# Side-chain changes in a minibinder designed against phosphoglycerate mutase

The target was phosphoglycerate mutase from Alphaproteobacteria.

Target sequence: MKHLLLFRHAKSSWVNMDLLDFDRPLNERGMQAAQNMANYLSQHLPLPDVILCSTAHRTRQTLSALLQVYAHPVDIALRRCLYHASEAVLIDEIAKVGTPDVLMLIGHNPGLEVCAHLLCGTGDEKLRADLASKFPTAACVHLTFDISDWAEVKQTKGTLADFIKPRALDVD

Starting minibinder sequence: MSELVDVSSDELEIVYRKTGKVVYKFKGISDADSIVIKLRFMPDGSLKVIEISSDEEEIEKVEE

This is the structural model for those sequences.
């Protein structure tokens, strides 16, 4: 059983209009959502053996929130090709990872959302309907695959095990 | 414990949170295609960065 965590970066800031998109940081709400998600993921979902992360500022800041709470061995790869990558590029990068059991990818929409849709084969009807509706910033999709090597991801589909959104963590 | 600290959009520091000690400093992230960071338990049970590699030659590594 292999686990894929597709994590969309948290909400970015538009305060400094002179910044290139690559350089755009998270806003205050984005930082809080990233921290809330990091706490939840570290306690409730499988811990990643490998994290693939876009080199963009906002994805690196989202990763930083995870690393404040993660306390386990992990390989982290910051990849430029993941910056606004298409679903085809995302799947290719996933397929190259080899045999780690738990893989996280921190990236951008629309490629991340399309990738999640393409890889989702089965799962709870309510979770699948929710994912089909929207993949918001700082949300995380958890897919499971009955595979031995990530190269097999191109030939199969996964089970949607969970879909965590930051608004769901703000419950009274 | 190790912590990835984002110094600026084009710089990255890995700082040990308890001491504030900078372990690694990377500049020119926008030019790099790949930066790999590996965290592992040491014999004393601490979690530390044991490897950092990059395709970009202009990235400065500051090891302490």
């Amino acid at each position: 059983m292999k686990h894929l965590l597709l994590f969309r970066h948290a909400k970015s800031s538009w305060v400094n209009m002179d910044l290139l998109d690559f350089d755009r940081p998270l806003n205050e709400r984005g930082m809080q959502a990233a921290q809330n998600m990091a706490n939840y993921l570290s306690q409730h979902l499988p811990l990643p053996d490998v994290i693939l992360c876009s080199t963009a500022h906002r994805t690196r800041q989202t990763l930083s929130a995870l690393l404040q709470v993660y306390a386990h061995p992990v390989d982290i790869a910051l990849r430029r090709c993941l910056y606004h990558a298409s679903e085809a590029v995302l799947i290719d990068e996933i397929a190259k990872v080899g045999t780690p059991d738990v893989l996280m990818l921190i990236g951008h929409n629309p490629g991340l959302e399309v990738c999640a849709h393409l890889l989702c084969g089965t799962g709870d009807e309510k979770l699948r309907a929710d994912l089909a509706s929207k993949f918001p910033t700082a949300a995380c999709v958890h897919l499971t695959f009955d595979i031995s090597d990530w190269a097999e991801v191109k030939q199969t589909k996964g089970t949607l095990a969970d879909f965590i959104k930051p608004r769901a963590l703000d419950v009274d | 414990m190790s912590e990835l600290v984002d110094v600026s959009s084009d710089e990255l520091e890995i700082v040990y949170r308890k001491t504030g000690k900078v372990v690694y400093k990377f500049k020119g992230i926008s030019d790099a295609d790949s930066i790999v960071i590996k965290l592992r338990f040491m014999p004393d049970g601490s979690l530390k960065v044991i490897e950092i590699s990059s395709d970009e030659e202009e990235i400065e590594k500051v090891e302490e």

All structures and binding effects described here were computed rather than measured, and however plausible, they remain predictions.

## I to L at position 35

Changing I to L at binder position 35 greatly reduced predicted binding relative to the starting design, the initial reference. In the binder's fourth strand, I35 had packed against target L78 and shared backbone hydrogen bonding with it. L35 instead lay against target T55 and paired with the backbone of R80, while binder F41 lost its contact with target P73. Moving the side-chain branch outward apparently disturbed the alignment of the paired strands.

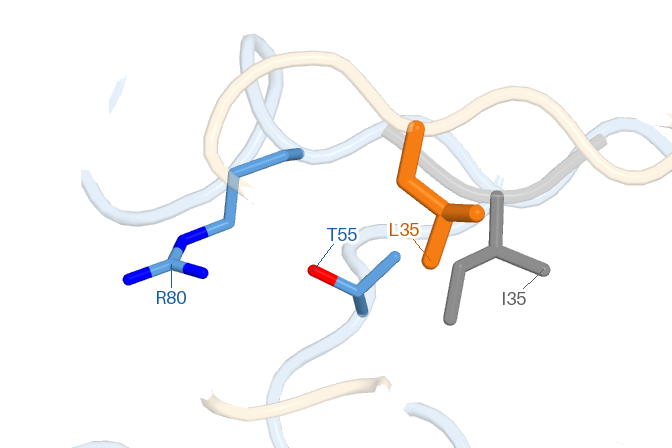
I to L at position 35 near target T55 and R80, with the old binder overlaid on the new pose, the old side chain in gray, the new in orange and target residues in blue. Here and below, any dashes link polar atoms that lie close in one sampled model; the description keeps to bonds found in a majority of the models.

## V to S at position 5 and S to M at position 34

Predicted binding was much weaker with V to S at position 5 and S to M at position 34. The mutant could not be placed reliably on the target. Binder S34 had hydrogen-bonded to target R79, a role for which methionine is poorly suited. V5 had no consistent target contact but may have supported the binder's first strand, so either change could have been responsible.

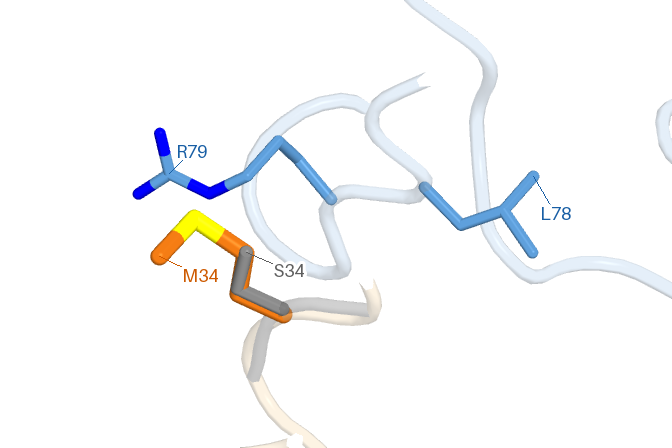
S to M at position 34, with target L78 and R79.

## I to L at position 37

The change of I to L at position 37 also reduced predicted binding sharply. L37 kept the backbone pairing with target I76 and added packing against it. In the first strand, however, binder L4 lost its contacts with target S64 and L67, and D6 exchanged its hydrogen bond to target H57 for one to S64. The local gain seemingly came at the cost of a poorer fit along the target helix.

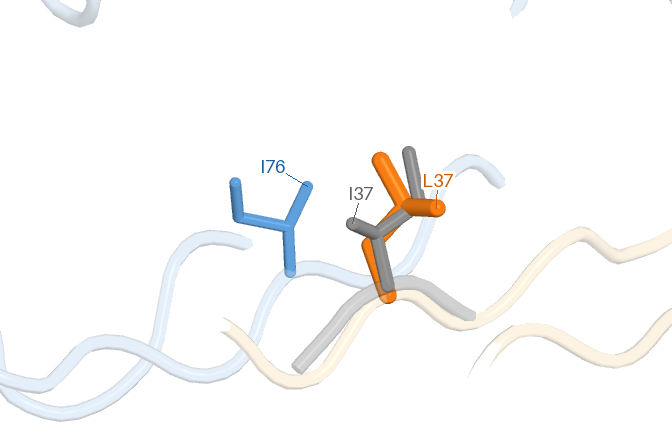
I to L at position 37, beside target I76.

## E to S at position 3

With E to S at position 3, predicted binding was reduced. In the binder's N-terminal loop, E3 had only grazed target Q68, and S3 made similarly marginal contact with L67 and Q68. Binder D6 gained packing against target R60 but lost its hydrogen bond to H57. Removing the negative charge was evidently not sufficient to help.

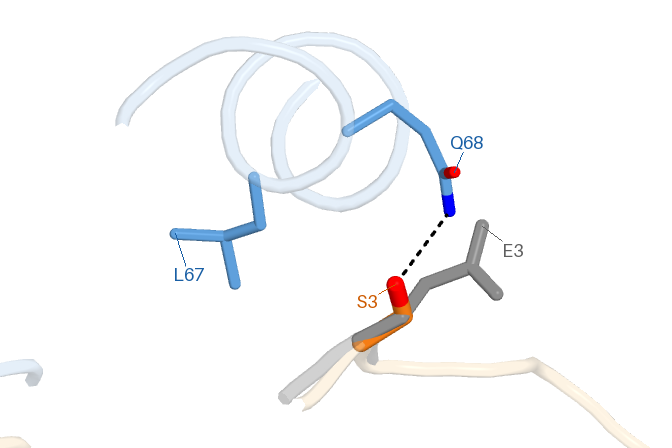
E to S at position 3, near target L67 and Q68.

## E to N at position 3 and I to V at position 52

Together, E to N at position 3 and I to V at position 52 improved predicted binding, and this mutant became the reference. N3 formed a backbone-to-backbone hydrogen bond with target L67, which E3 had lacked. Asparagine readily adopts unusual backbone conformations and may have let the loop settle against the helix. Position 52, in the fifth strand, had no lasting target contact with either residue, but its contribution could not be separated.

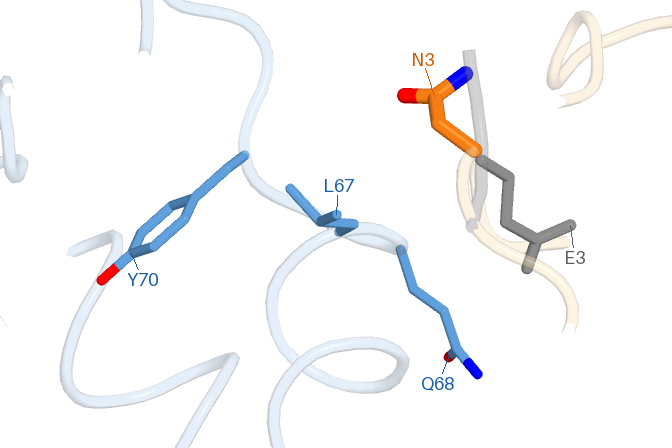
E to N at position 3, with target L67, Q68 and Y70.

## R to L at position 17 and V to L at position 36

Combining R to L at position 17 with V to L at position 36 made predicted binding far weaker. The binder's loop residue R17 had brushed target L67, Q68 and V69, whereas the shorter L17 made no regular contact. L36 remained at the margin of target I76 and no longer approached R79. Binder L4 and D6 also lost helix contacts, suggesting that the effect spread beyond the changed sites.

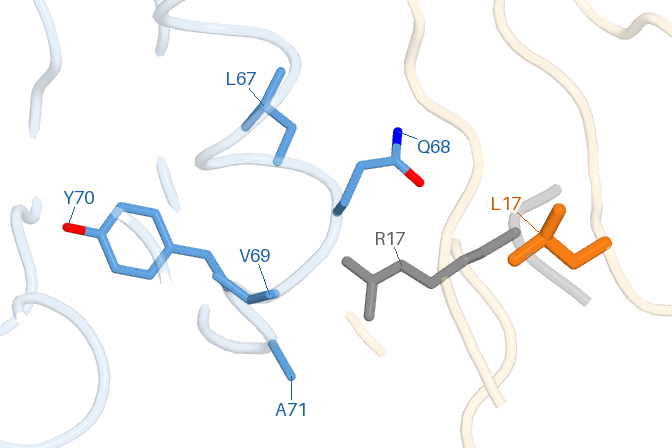
R to L at position 17, near target residues L67 through A71.

## I to L at position 29

A large reduction in predicted binding followed the change of I to L at position 29. Both residues packed against target R60 from a binder loop, so the contacts did not explain the result. Isoleucine's shape may have mattered to the conformation of the loop itself.

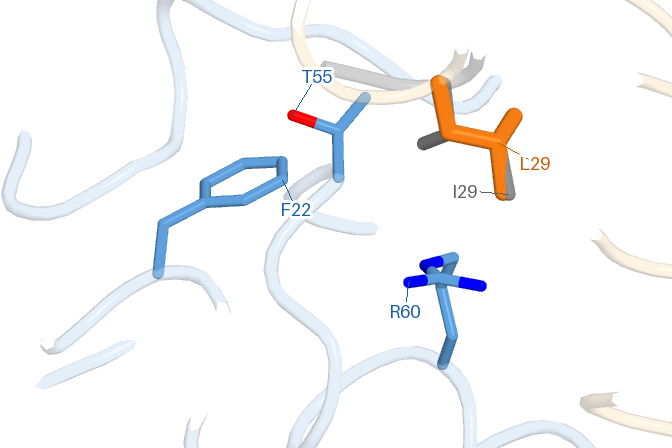
I to L at position 29, with target F22, T55 and R60.

## N to Q at position 3 and K to R at position 38

The mutant carrying N to Q at position 3 and K to R at position 38 had weaker predicted binding. R38 retained the lysine's packing against target D75 and added a salt bridge to it. Q3, although it too carried an amide, lost the backbone hydrogen bond to target L67 and only skimmed L67 and Q68. That loss may have outweighed the new charge pair, though neither change was tested alone.

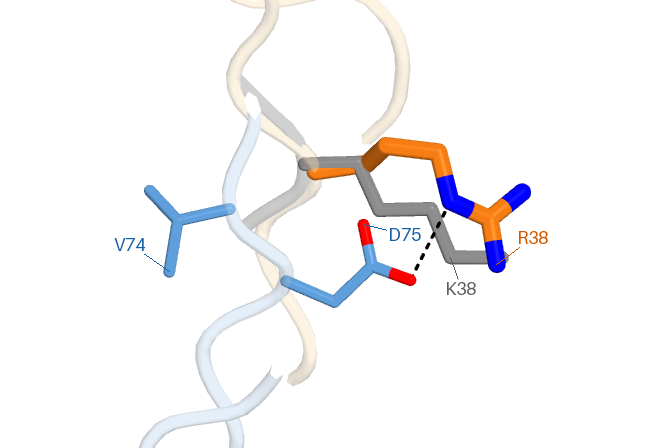
K to R at position 38, beside target V74 and D75.

## R to W at position 17 and I to T at position 35

Predicted binding fell steeply with R to W at position 17 and I to T at position 35. W17 gave up the arginine's light contact with the target, and the binder shifted. T35 paired with the backbone of target R80 in place of L78, while binder I37 took over L78 and D33 moved to target C81. The strand had thus slipped in register, as the leucine at position 35 had also suggested. Threonine shares isoleucine's branching, so size and hydrophobicity probably mattered as well.

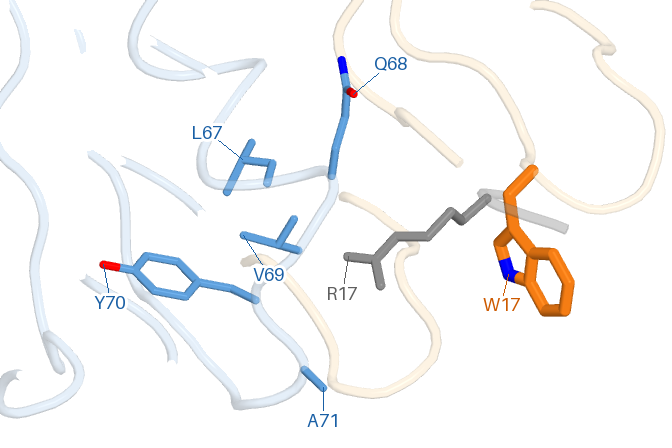
R to W at position 17, near target residues L67 through A71.

## D to N at position 6

Changing D to N at position 6 gave stronger predicted binding, and the mutant was carried forward as the reference. In the first strand, D6 had formed a salt bridge with target R60, hydrogen-bonded to H57 and packed against H57 and Q61. N6 instead concentrated on R60, packing against it and hydrogen-bonding to both its side chain and its backbone. An amide can donate as well as accept hydrogen bonds, which plausibly suited this site better than a negative charge.

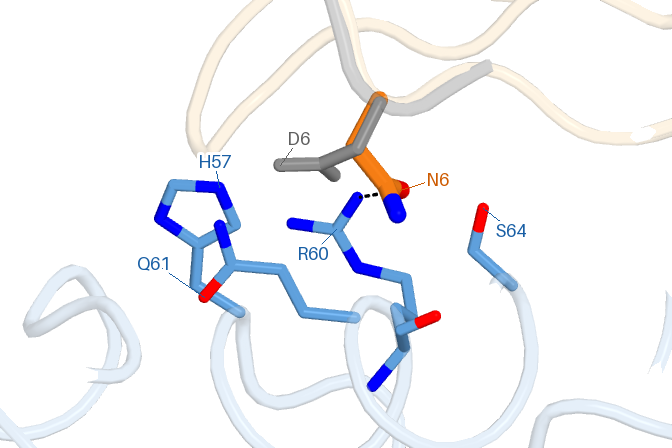
D to N at position 6, with target H57, R60, Q61 and S64.

## V to I at position 7

Predicted binding was greatly reduced by V to I at position 7. V7 had made no persistent target contact, whereas the larger I7 packed against target R60 and L63. Binder S2, however, lost the hydrogen bonds to target S64 and the packing against Q68 that it had in the reference. The added bulk may have levered the N-terminus off the helix.

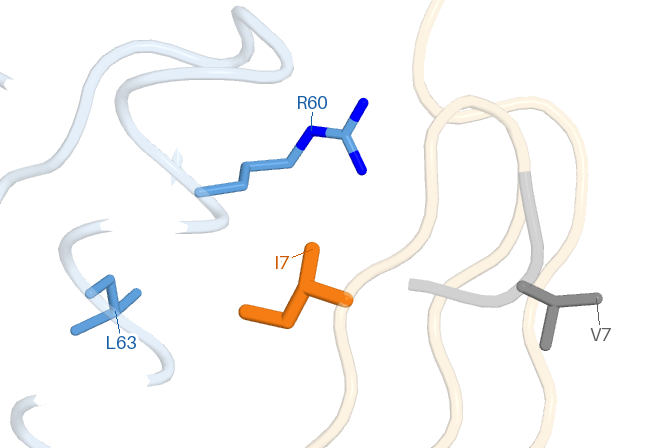
V to I at position 7 near target R60 and L63, with the old binder overlaid on the new pose.

## S to Q at position 2 and E to W at position 11

The pairing of S to Q at position 2 with E to W at position 11 left predicted binding much weaker. No dependable bound structure emerged. Glutamine may have been too long to reproduce the hydrogen bonds of S2 with target S64. Alternatively, tryptophan may have crowded the second-strand site where E11 had lightly touched target R60.

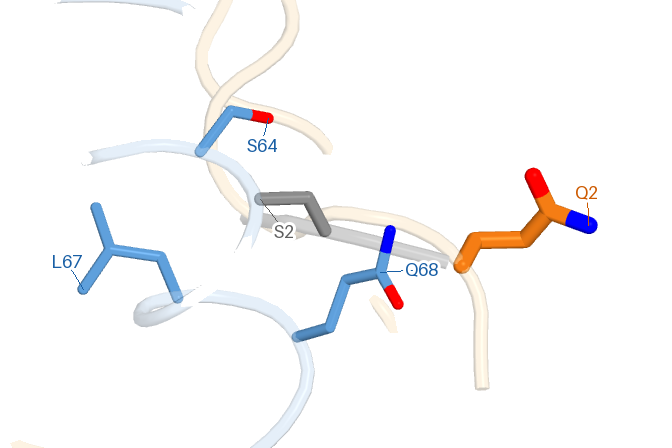
S to Q at position 2 near target S64, L67 and Q68, with the mutant overlaid on the reference pose.

## L to S at position 4 and R to F at position 17

With L to S at position 4 and R to F at position 17, predicted binding was again severely reduced, and the binder's placement was uncertain. L4 had packed against target L63 and L67, a hydrophobic patch that serine would cover poorly. In this reference, R17 packed against target Q68 and hydrogen-bonded to the backbone of L67 and Y70, which a phenylalanine side chain cannot do. Either loss could have contributed.

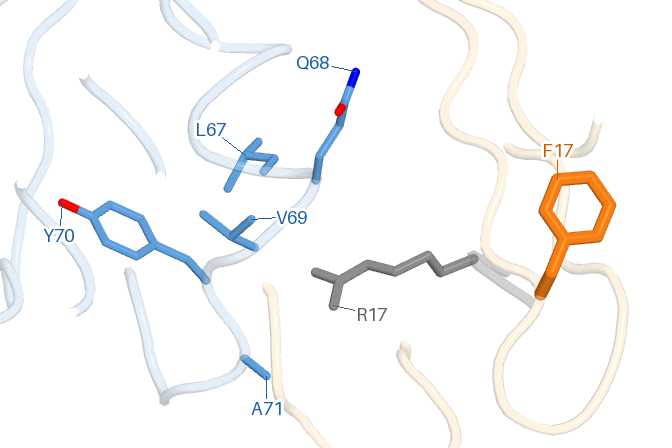
R to F at position 17 near target residues L67 through A71, with the mutant overlaid on the reference pose.

## V to I at position 36 and R to H at position 40

Predicted binding was essentially unchanged by V to I at position 36 with R to H at position 40, and the reference was retained. I36 gained packing against target A77. H40 only grazed target P73, giving up the arginine's packing there, its hydrogen bond to the V74 backbone and its salt bridge with D75. Binder S34 also lost its hydrogen bond to target R79. Either the gain offset the losses, or these polar contacts contributed little.

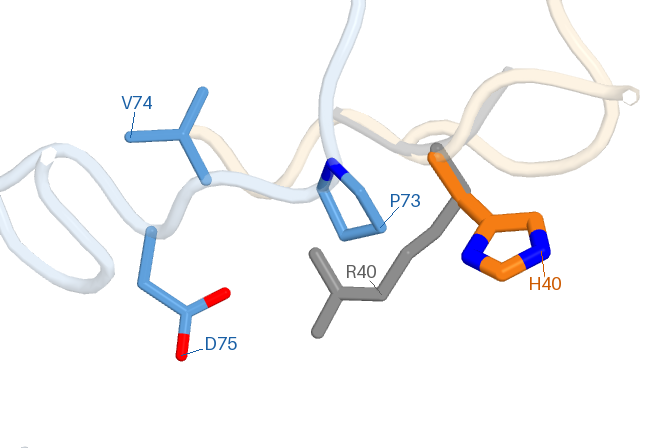
R to H at position 40, with target P73, V74 and D75.

## N to E at position 3 and N to D at position 6

Changing N to E at position 3 and N to D at position 6 restored the original acidic residues and made predicted binding far weaker. D6 regained its salt bridge with target R60 and its contacts with H57 and Q61, but E3 lost the backbone bond to target L67, and binder S2 released target S64 and Q68. Since V52 remained, the result supported the importance of the asparagine pair.

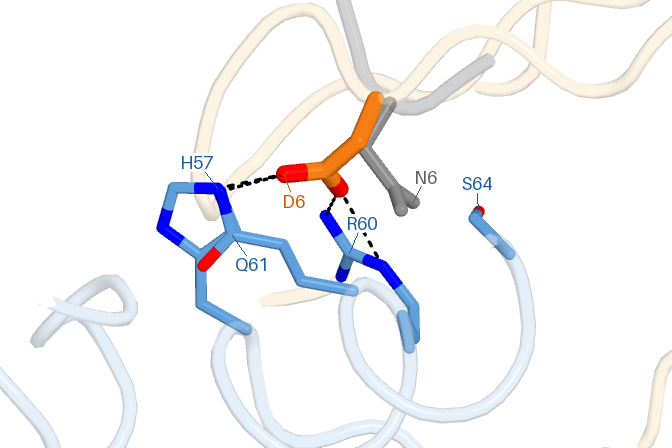
N to D at position 6, with target H57, R60, Q61 and S64.

## R to I at position 17 and A to Q at position 32

The mutant with R to I at position 17 and A to Q at position 32 showed greatly reduced predicted binding. I17 kept none of the arginine's target contacts, and Q32 lost the hydrogen bond that the alanine backbone had made to target R80. Binder S2 again lost its hold on the helix, and new helix contacts from L4 and V5 apparently did not compensate.

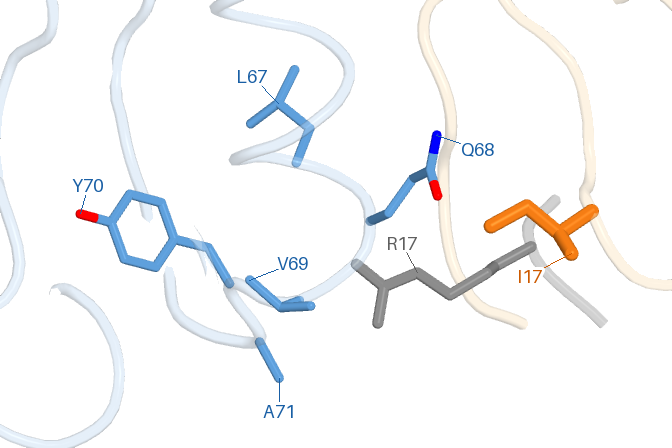
R to I at position 17, near target residues L67 through A71.

## The resulting design and the target's preferences

The best design carried E to N at position 3, D to N at position 6 and I to V at position 52. Its predicted binding was much stronger than that of the starting design, and its interface was modelled with confidence.

Final sequence: MSNLVNVSSDELEIVYRKTGKVVYKFKGISDADSIVIKLRFMPDGSLKVIEVSSDEEEIEKVEE

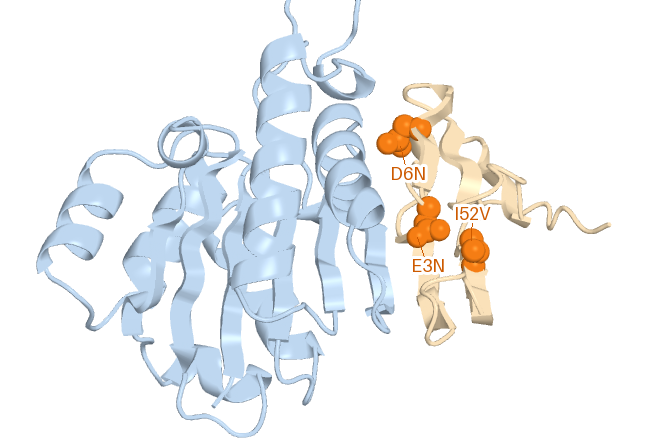
The final complex, with the target in pale blue, the binder in pale orange and the side chains that differ from the start as orange spheres.

The predictions favored a binder that engaged both a strand and a helix of the target. Binder D33, I35, I37 and L39 paired with the backbone of target R80, L78, I76 and V74, respectively. Isoleucine was preferred at positions 35 and 37, and also at position 29 against target R60. Leucine was disfavored at each despite its similar size.

Along the helix, the predictions favored neutral asparagines at binder position 3, beside target L67, and position 6, against target R60, together with a compact valine at position 7. They also supported a small polar S2 at target S64, a hydrophobic L4 over target L63 and L67, and a long, hydrogen-bond-donating R17 at the helix end, although these residues were replaced only alongside other changes.

Changes to avoid were those that shifted the strand register or loosened the N-terminus. Extra packing or a salt bridge did not by itself ensure stronger predicted binding, and the predictions favored keeping both the strand and the helix engaged over any single added contact.